Notes on a helical minibinder against a Fusobacterium thioredoxin family protein

The target was a thioredoxin family protein from Fusobacterium sp., a member of a fold family best known for thiol-disulfide chemistry. The site was a mixed one. Ile55, Pro59, Ala63 and Phe68 of the target offered greasy surface, while its Glu56 and Glu60 brought negative charge and its Ser28, Gln64 and Asn66 brought polar groups. A binder had to cover the first kind without leaving the others unanswered. Every structure and every verdict here came from computation, with binding judged from a predicted interface and never measured at the bench.

Target sequence: MKNLENIEELKKLISQEKILLVQFGTDSCAPCFSLKNKIDNWKFSDKIKSIYVSIEKFPEVTAQENIFTAPTIEVFIEGKLSIRKSGYFSLDEIFQQILRYLELFENN

The starting binder was a 73-residue helical protein. In its model, Leu8, Leu11 and Tyr12 on helix 1 lay against the target's Pro59, Glu60, Ala63 and Gln64. Ala15, Gln19, Phe46 and Leu49 met the target's Phe68, and Leu49 also met Ile55. On helix 2, Arg52 formed a salt bridge with the target's Glu56, next to Ile53.

Starting design, the first baseline: EKEKKKKLLKLYKKAFKKQYKKAIAKIKKAKSEEEAEKELKKFYNFFQLATRILRNNGFSTKEIIKAFEEALN

Folding the sequences together gives this model.
Amino acid sequence: MKNLENIEELKKLISQEKILLVQFGTDSCAPCFSLKNKIDNWKFSDKIKSIYVSIEKFPEVTAQENIFTAPTIEVFIEGKLSIRKSGYFSLDEIFQQILRYLELFENN
Amino acid sequence: EKEKKKKLLKLYKKAFKKQYKKAIAKIKKAKSEEEAEKELKKFYNFFQLATRILRNNGFSTKEIIKAFEEALN
């Protein structure tokens, strides 16, 4: 999972990707790093785009998106915020929701 | 830079007011001590994150607390 380098990159990814997973976290958050590794090792990780956003590097964007807990996962489906989980959540549930969207896209 | 810093403070003042009022309302409605403690912990996690972000962006502890007090008035 790549780290976001600038805000224009994030805007581009949201508009271009069918499925974009955005992980918000801090630079010293052990649960954030564990979550990042689980996402990178997910069986279907190559079917989506994922990106890591540092709250410390992008504090204005994270405040505007109401990101007040790390880790937070946001999933954009065709540019629309469709899944948001923060704090304590099931990554498996997020993966199952993504798989449902992948099935819908393949059956069209 | 000076406008960027001022904008950041404004965003986190607004966030503080919202999160504080949300926490108080949820704690008052809590049906158990466990539920109340869960909501209080969410607010503490927010508070720690917000103050750390503001300190990393050049605000003193006194400036942060003053801004948060102003947000509640």

Trial 1 was Lys7Phe+Leu8Tyr+Leu49Asn. The predicted binding call for this set was a loss. In the baseline, Lys7 and Leu8 touched the target's Glu60, Leu8 also covered Pro59, and Leu49 sat against Ile55 and Phe68. The variant's placement could not be trusted, so no new contacts could be read. One likely factor was polar Asn49 replacing a greasy side chain at a greasy patch. The baseline stayed.

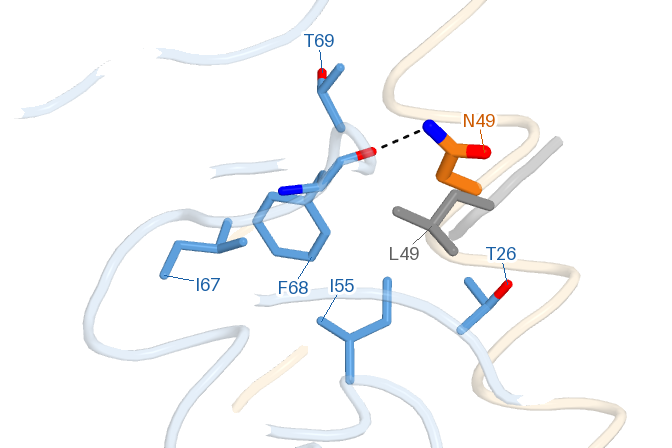
Close-up of Leu49Asn, with the old side chain in gray, the new one in orange, and the target's Thr26, Ile55, Ile67, Phe68 and Thr69 in blue. Each close-up shows one of several predicted models, with close polar atoms joined by dashes; the discussion ignores those that don't recur across predictions.

Trial 2 was Lys7Leu+Leu8Ala+Leu11Ala. The variant was predicted to bind the target worse. Leu8 had covered the target's Pro59 and Glu60, and Leu11 its Glu60, Ala63 and Gln64. Alanine is much smaller than leucine, so lost greasy contact probably contributed, though Lys7 changed as well and the model gave no reliable pose. The baseline stayed.

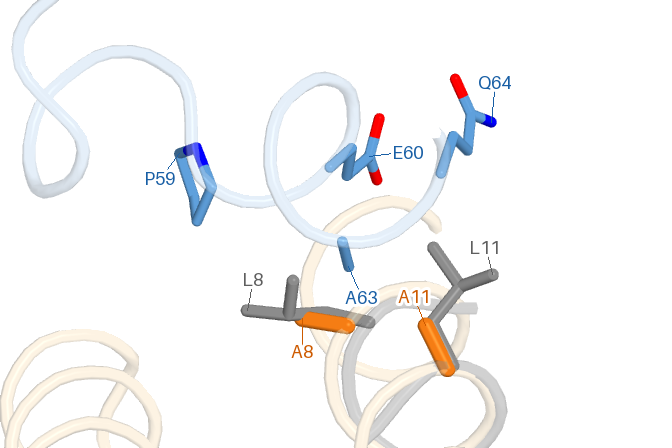
Close-up of Leu8Ala and Leu11Ala, laid onto the earlier design's pose, with the target's Pro59, Glu60, Ala63 and Gln64.

Trial 3 was Phe46Ala+Ala50Gly+Ser60Thr. Incorporating these swaps was predicted not to alter affinity appreciably. Phe46 had stacked its bulk on the target's Phe68; Ala46 and Gly50 only grazed that residue, and Thr60, like Ser60, made no steady contact. The binder's Tyr12 now reached Phe68 too, which may have offset the lost bulk. None of the three was carried forward.

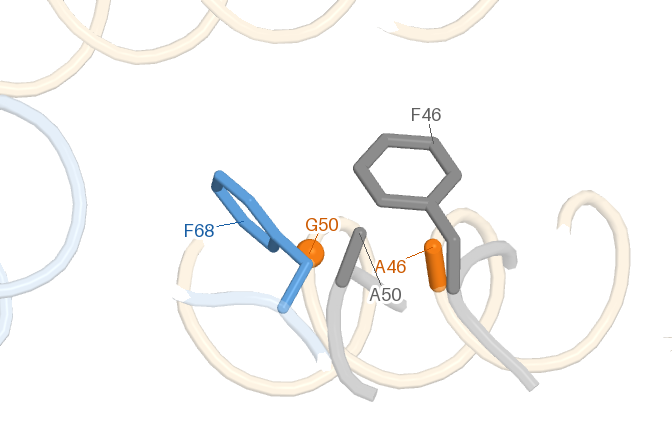
Close-up of Phe46Ala and Ala50Gly beside the target's Phe68.

Trial 4 was Leu8Lys+Tyr12Glu+Gln19Arg. Carrying all three, the binder was predicted to bind worse than the baseline. Tyr12 had hydrogen-bonded to the backbone of the target's Pro59 and covered Ala63, while Gln19 lay on Phe68. With the new side chains the interface could no longer be modelled with confidence. Charge placed against largely greasy surface was a plausible cause, but the swaps were not separated. The baseline stayed.

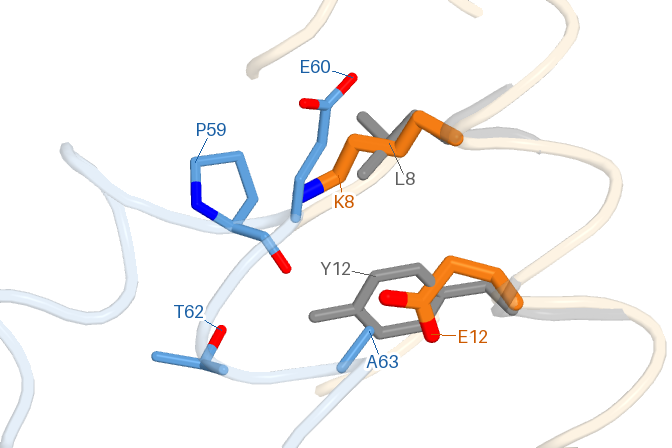
Close-up of Leu8Lys and Tyr12Glu, laid onto the earlier design's pose, with the target's Pro59, Glu60, Thr62 and Ala63.

Trial 5 was Phe46Lys+Leu49Lys+Asn56Glu. The predicted binding call was again a loss. Phe46 and Leu49 had both covered the target's Phe68, and Asn56 had just grazed its Glu56. Two lysines probably suited the greasy patch poorly, and Glu56 on the binder would have faced a like charge on the target. No dependable pose emerged to show which mattered more. The baseline stayed.

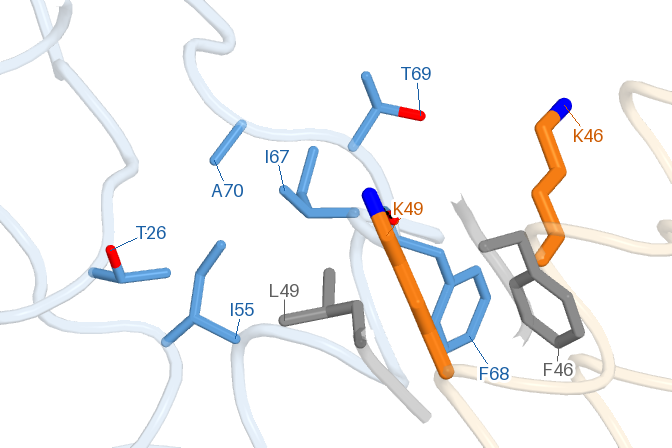
Close-up of Phe46Lys and Leu49Lys, with the target's Thr26, Ile55, Ile67, Phe68, Thr69 and Ala70.

Trial 6 was Phe46Ala+Phe47Leu+Lys62Glu. The variant was predicted to bind the target better. Ala46 still rested on the target's Phe68, Ala50 joined it there, and Gln19 gained packing and a hydrogen bond at Asn66. Positions 47 and 62 made no steady contact before or after. The smaller Ala46 may have let neighbors come closer, but Phe46Ala had made little difference in its earlier company, so the credit stayed shared. All three swaps entered the baseline.

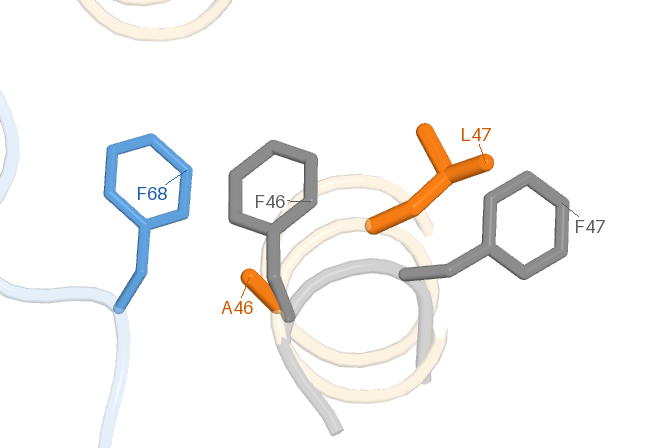
Close-up of Phe46Ala and Phe47Leu, with the target's Phe68.

Trial 7 was Tyr12Gln+Gln19Asn+Ala46Thr. Incorporating these swaps was predicted to reduce affinity sharply. In the new baseline Tyr12 held the backbone of the target's Pro59 and covered Pro59, Ala63 and Phe68, while Gln19 bonded to Asn66. The variant had no pose worth reading. Glutamine lacks tyrosine's aromatic ring, a probable part of the loss, and Asn19 is shorter than Gln19. The baseline kept its residues.

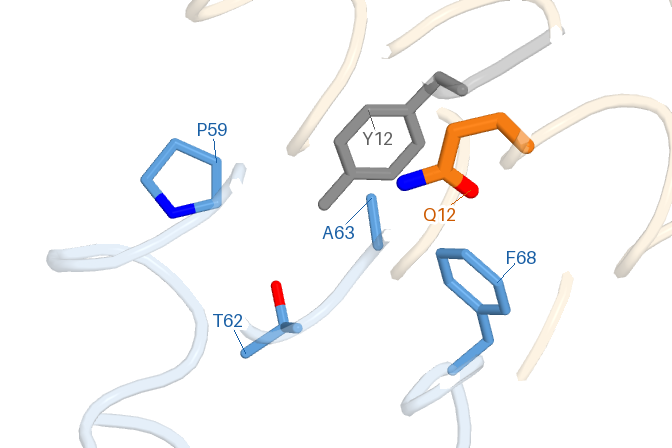
Close-up of Tyr12Gln, with the target's Pro59, Thr62, Ala63 and Phe68.

Trial 8 was Tyr44Lys+Ala46Met. Carrying this pair, the binder was predicted to bind worse than the baseline. Position 44 touched nothing steadily in either model. Met46 still covered the target's Phe68, as Ala46 had, but the binder's Gln19 lost its packing on Asn66. The larger methionine may have disturbed that neighborhood, though Tyr44Lys was not ruled out. Neither swap was kept.

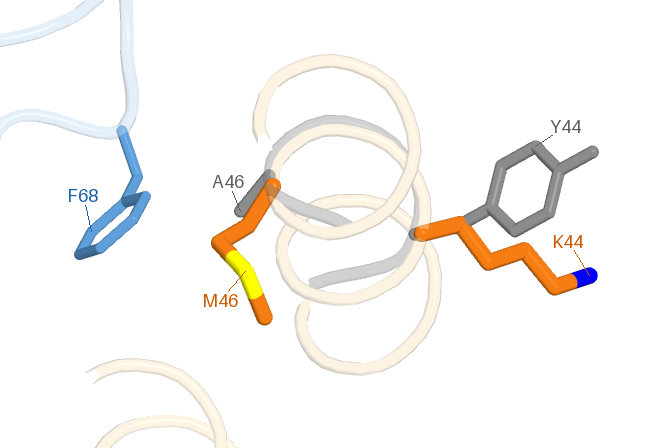
Close-up of Tyr44Lys and Ala46Met, with the target's Phe68.

Trial 9 was Ala23Met+Lys31Asn+Gln48Lys. The predicted binding call was no real change. None of the three positions, on helix 1, a loop and helix 2, made steady contact with the target before or after. That fits a neutral result. The baseline stayed as it was.

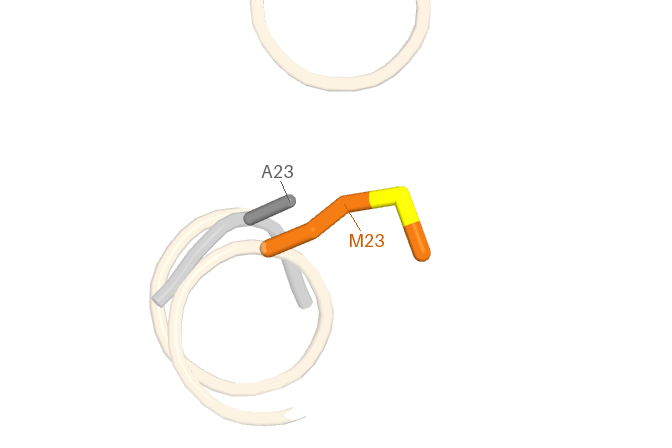
Close-up of Ala23Met, where no target residue is close enough to be drawn.

Trial 10 was Leu8Phe+Leu11His. The variant was predicted to bind the target far worse. Leu8 had lain on the target's Pro59 and Glu60, and Leu11 on Glu60 and Gln64. Phe8 kept the greasy character but not the size or shape, and His11 was more polar; either could have hurt. The model settled on no firm placement. The baseline stayed.

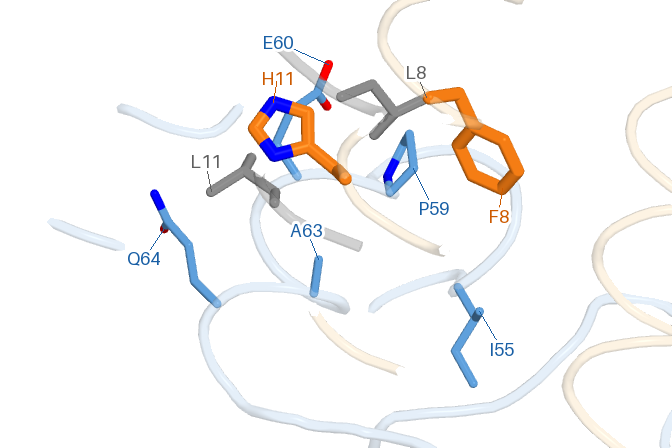
Close-up of Leu8Phe and Leu11His, with the target's Ile55, Pro59, Glu60, Ala63 and Gln64.

Trial 11 was Ala15Glu+Gln19Glu+Ala50Gly. Incorporating the three was predicted to reduce affinity greatly. Ala15 had covered the target's Ala63 and Phe68, Gln19 had packed on Phe68 and bonded to Asn66, and Ala50 had touched Phe68. Two negative charges beside greasy surface were a likely problem, but the pose was too uncertain to confirm it. The baseline stayed.

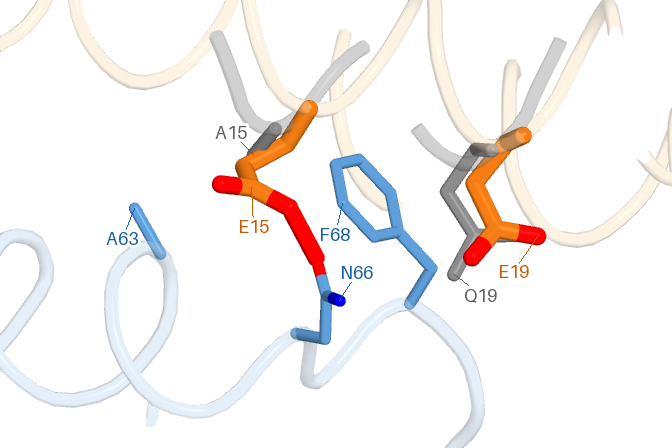
Close-up of Ala15Glu and Gln19Glu, with the target's Ala63, Asn66 and Phe68.

Trial 12 was Ala15Lys+Phe16Met. Carrying both, the binder was predicted to bind far better than the baseline. Lys15 kept the contacts with the target's Ala63 and Phe68 and added a hydrogen bond to Asn66, while Met16 packed on Phe68, which Phe16 had only grazed. Gln19 gave up its own contacts with Asn66. Lysine's long chain probably helped by pairing greasy length with a polar end. The two effects were not isolated, and both swaps were carried forward.

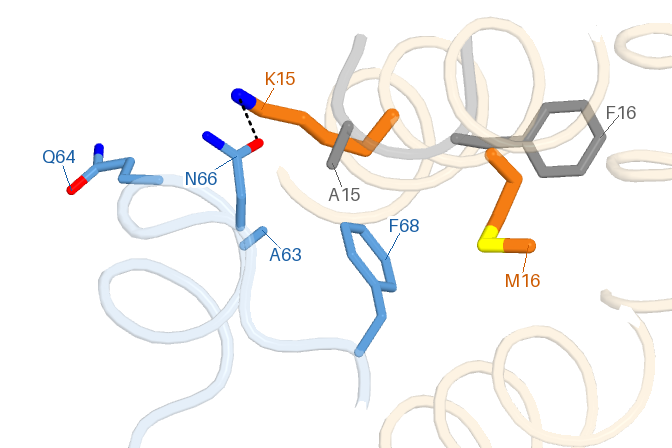
Close-up of Ala15Lys and Phe16Met, with the target's Ala63, Gln64, Asn66 and Phe68.

Trial 13 was Asn56Lys+Ile65Glu+Glu69Ala. The predicted binding call was a gain. Lys56 of the binder packed on the target's Glu56, just as Asn56 had, and the helix 3 positions 65 and 69 touched nothing steadily. Opposite charges at position 56 may have helped, but the contacts alone did not settle the source. All three swaps joined the baseline.

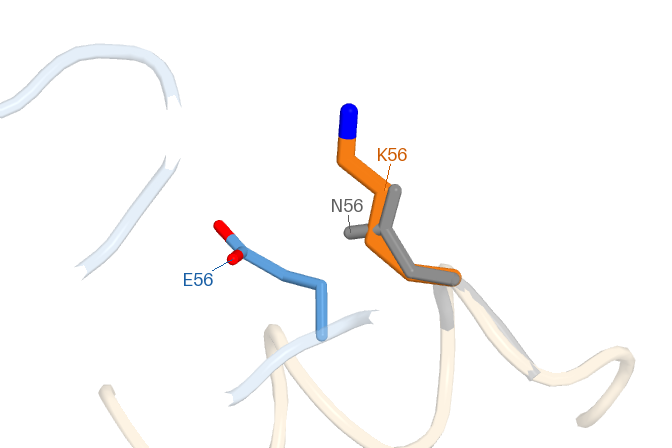
Close-up of Asn56Lys, with the target's Glu56.

Trial 14 was Arg52Glu+Asn57Asp. The variant was predicted to bind the target far worse. Arg52 had packed on the target's Thr26, bonded to Ser28 and paired with Glu56; Glu52 held none of these. Asp57 lost Asn57's hydrogen bond to the backbone of Glu56, the pose shifted, and Leu49 came off Ile55. Repulsion between like charges was the probable reason. The baseline stayed.

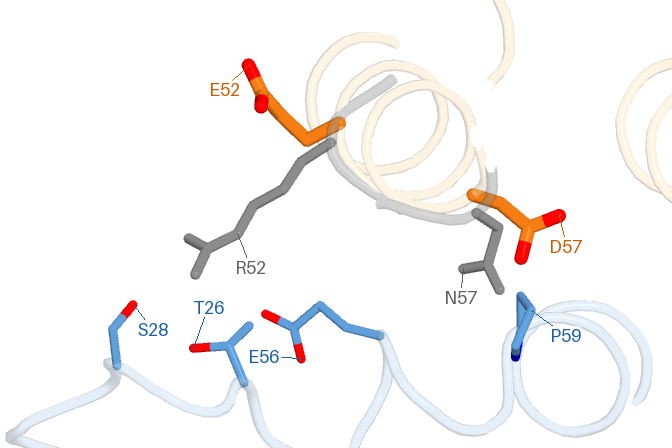
Close-up of Arg52Glu and Asn57Asp, with the target's Thr26, Ser28, Glu56 and Pro59.

Trial 15 was Leu11Val+Gln19Ser+Ala46Gly. Incorporating these swaps was predicted to reduce affinity by a wide margin. Leu11 had covered the target's Ala63, and Gln19 and Ala46 its Phe68. All three replacements were smaller, so lost contact area was a fair inference, though the variant's interface could not be resolved. The baseline stayed.

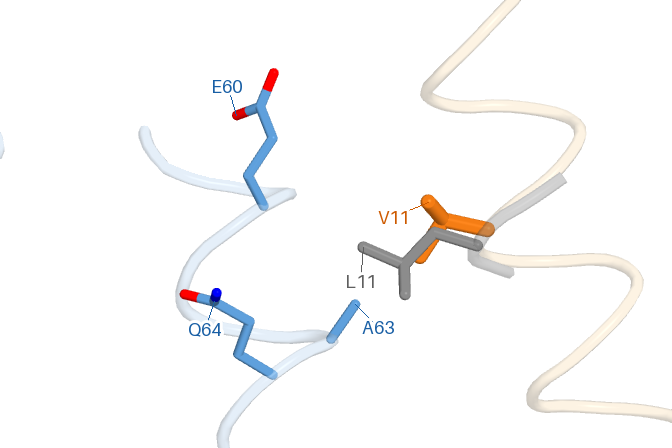
Close-up of Leu11Val, with the target's Glu60, Ala63 and Gln64.

Trial 16 was Lys15Leu+Ile53Val. Carrying this pair, the binder was predicted to bind far worse than the baseline. Lys15 had bonded to the target's Asn66 while covering Ala63 and Phe68, and Ile53 had packed on Ile55 and Pro59. Leucine cannot make that side-chain hydrogen bond, and valine is slightly smaller than isoleucine. Without a trustworthy pose, their shares stayed unknown. The baseline stayed.

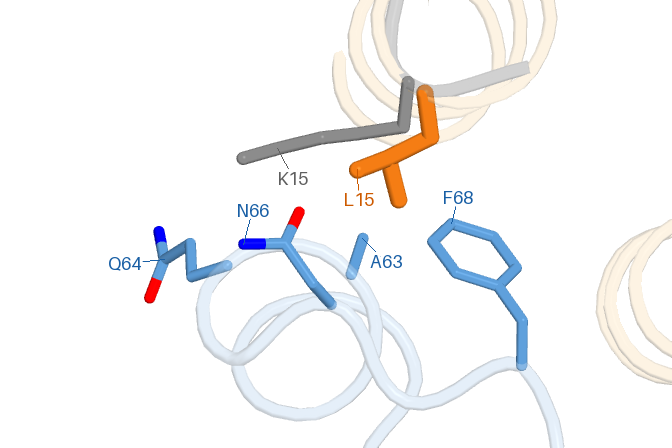
Close-up of Lys15Leu, laid onto the earlier design's pose, with the target's Ala63, Gln64, Asn66 and Phe68.

Trial 17 was Leu8Tyr+Leu11Tyr+Leu49Val. The predicted binding call was a large loss. Leu8 had covered the target's Pro59 and Glu60, Leu11 its Ala63, and Leu49 its Ile55, Phe68 and Thr69. Tyrosine is bulkier and more polar than leucine, and valine is smaller, so a poorer fit was likely at one or more positions. No confident arrangement was recovered, and the baseline stayed.

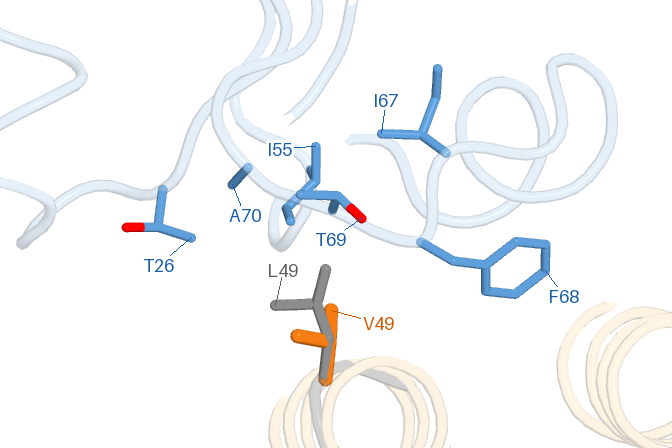
Close-up of Leu49Val, laid onto the earlier design's pose, with the target's Thr26, Ile55, Ile67, Phe68, Thr69 and Ala70.

The best design overall was therefore the one from trial 13, predicted to bind far better than the start. It carried Ala15Lys, Phe16Met, Phe46Ala, Phe47Leu, Asn56Lys, Lys62Glu, Ile65Glu and Glu69Ala.

Final design: EKEKKKKLLKLYKKKMKKQYKKAIAKIKKAKSEEEAEKELKKFYNALQLATRILRKNGFSTEEIEKAFAEALN

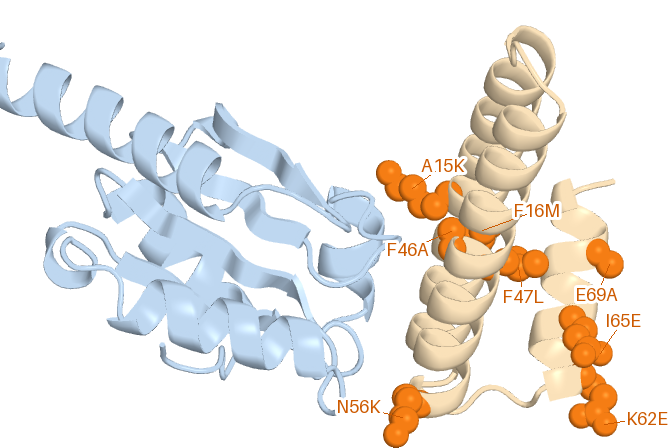
The whole final complex, with the target in pale blue, the binder in pale orange, and the side chains that differ from the start as orange spheres.

The predictions favor a binder that meets this target with leucines at 8, 11 and 49. Every replacement tried there, whether smaller, larger, polar or charged, came in a losing set, though always in company. Tyr12 is best kept for its ring and its hydrogen bond to the backbone of the target's Pro59; Glu and Gln both sat in losing sets. Position 15 favors a long side chain with a polar, positive end, since Lys sat in a winning set while Glu and Leu sat in losing ones. Met16 arrived with Lys15 and shares its credit.

Around the target's Phe68, a small Ala46 is favored over Thr, Met or Gly, and Gln19 over Arg, Asn, Glu or Ser, again with no swap isolated. Near the target's Glu56, the predictions favor positive charge: Arg52 above all, and more tentatively Lys56. Ile53 and Asn57 are also best left alone, each having changed only once, in a losing pair. The things to avoid are negative charge facing Glu56, and charged or shortened side chains on the greasy patch, with Lys15 as the exception that reaches a polar neighbor.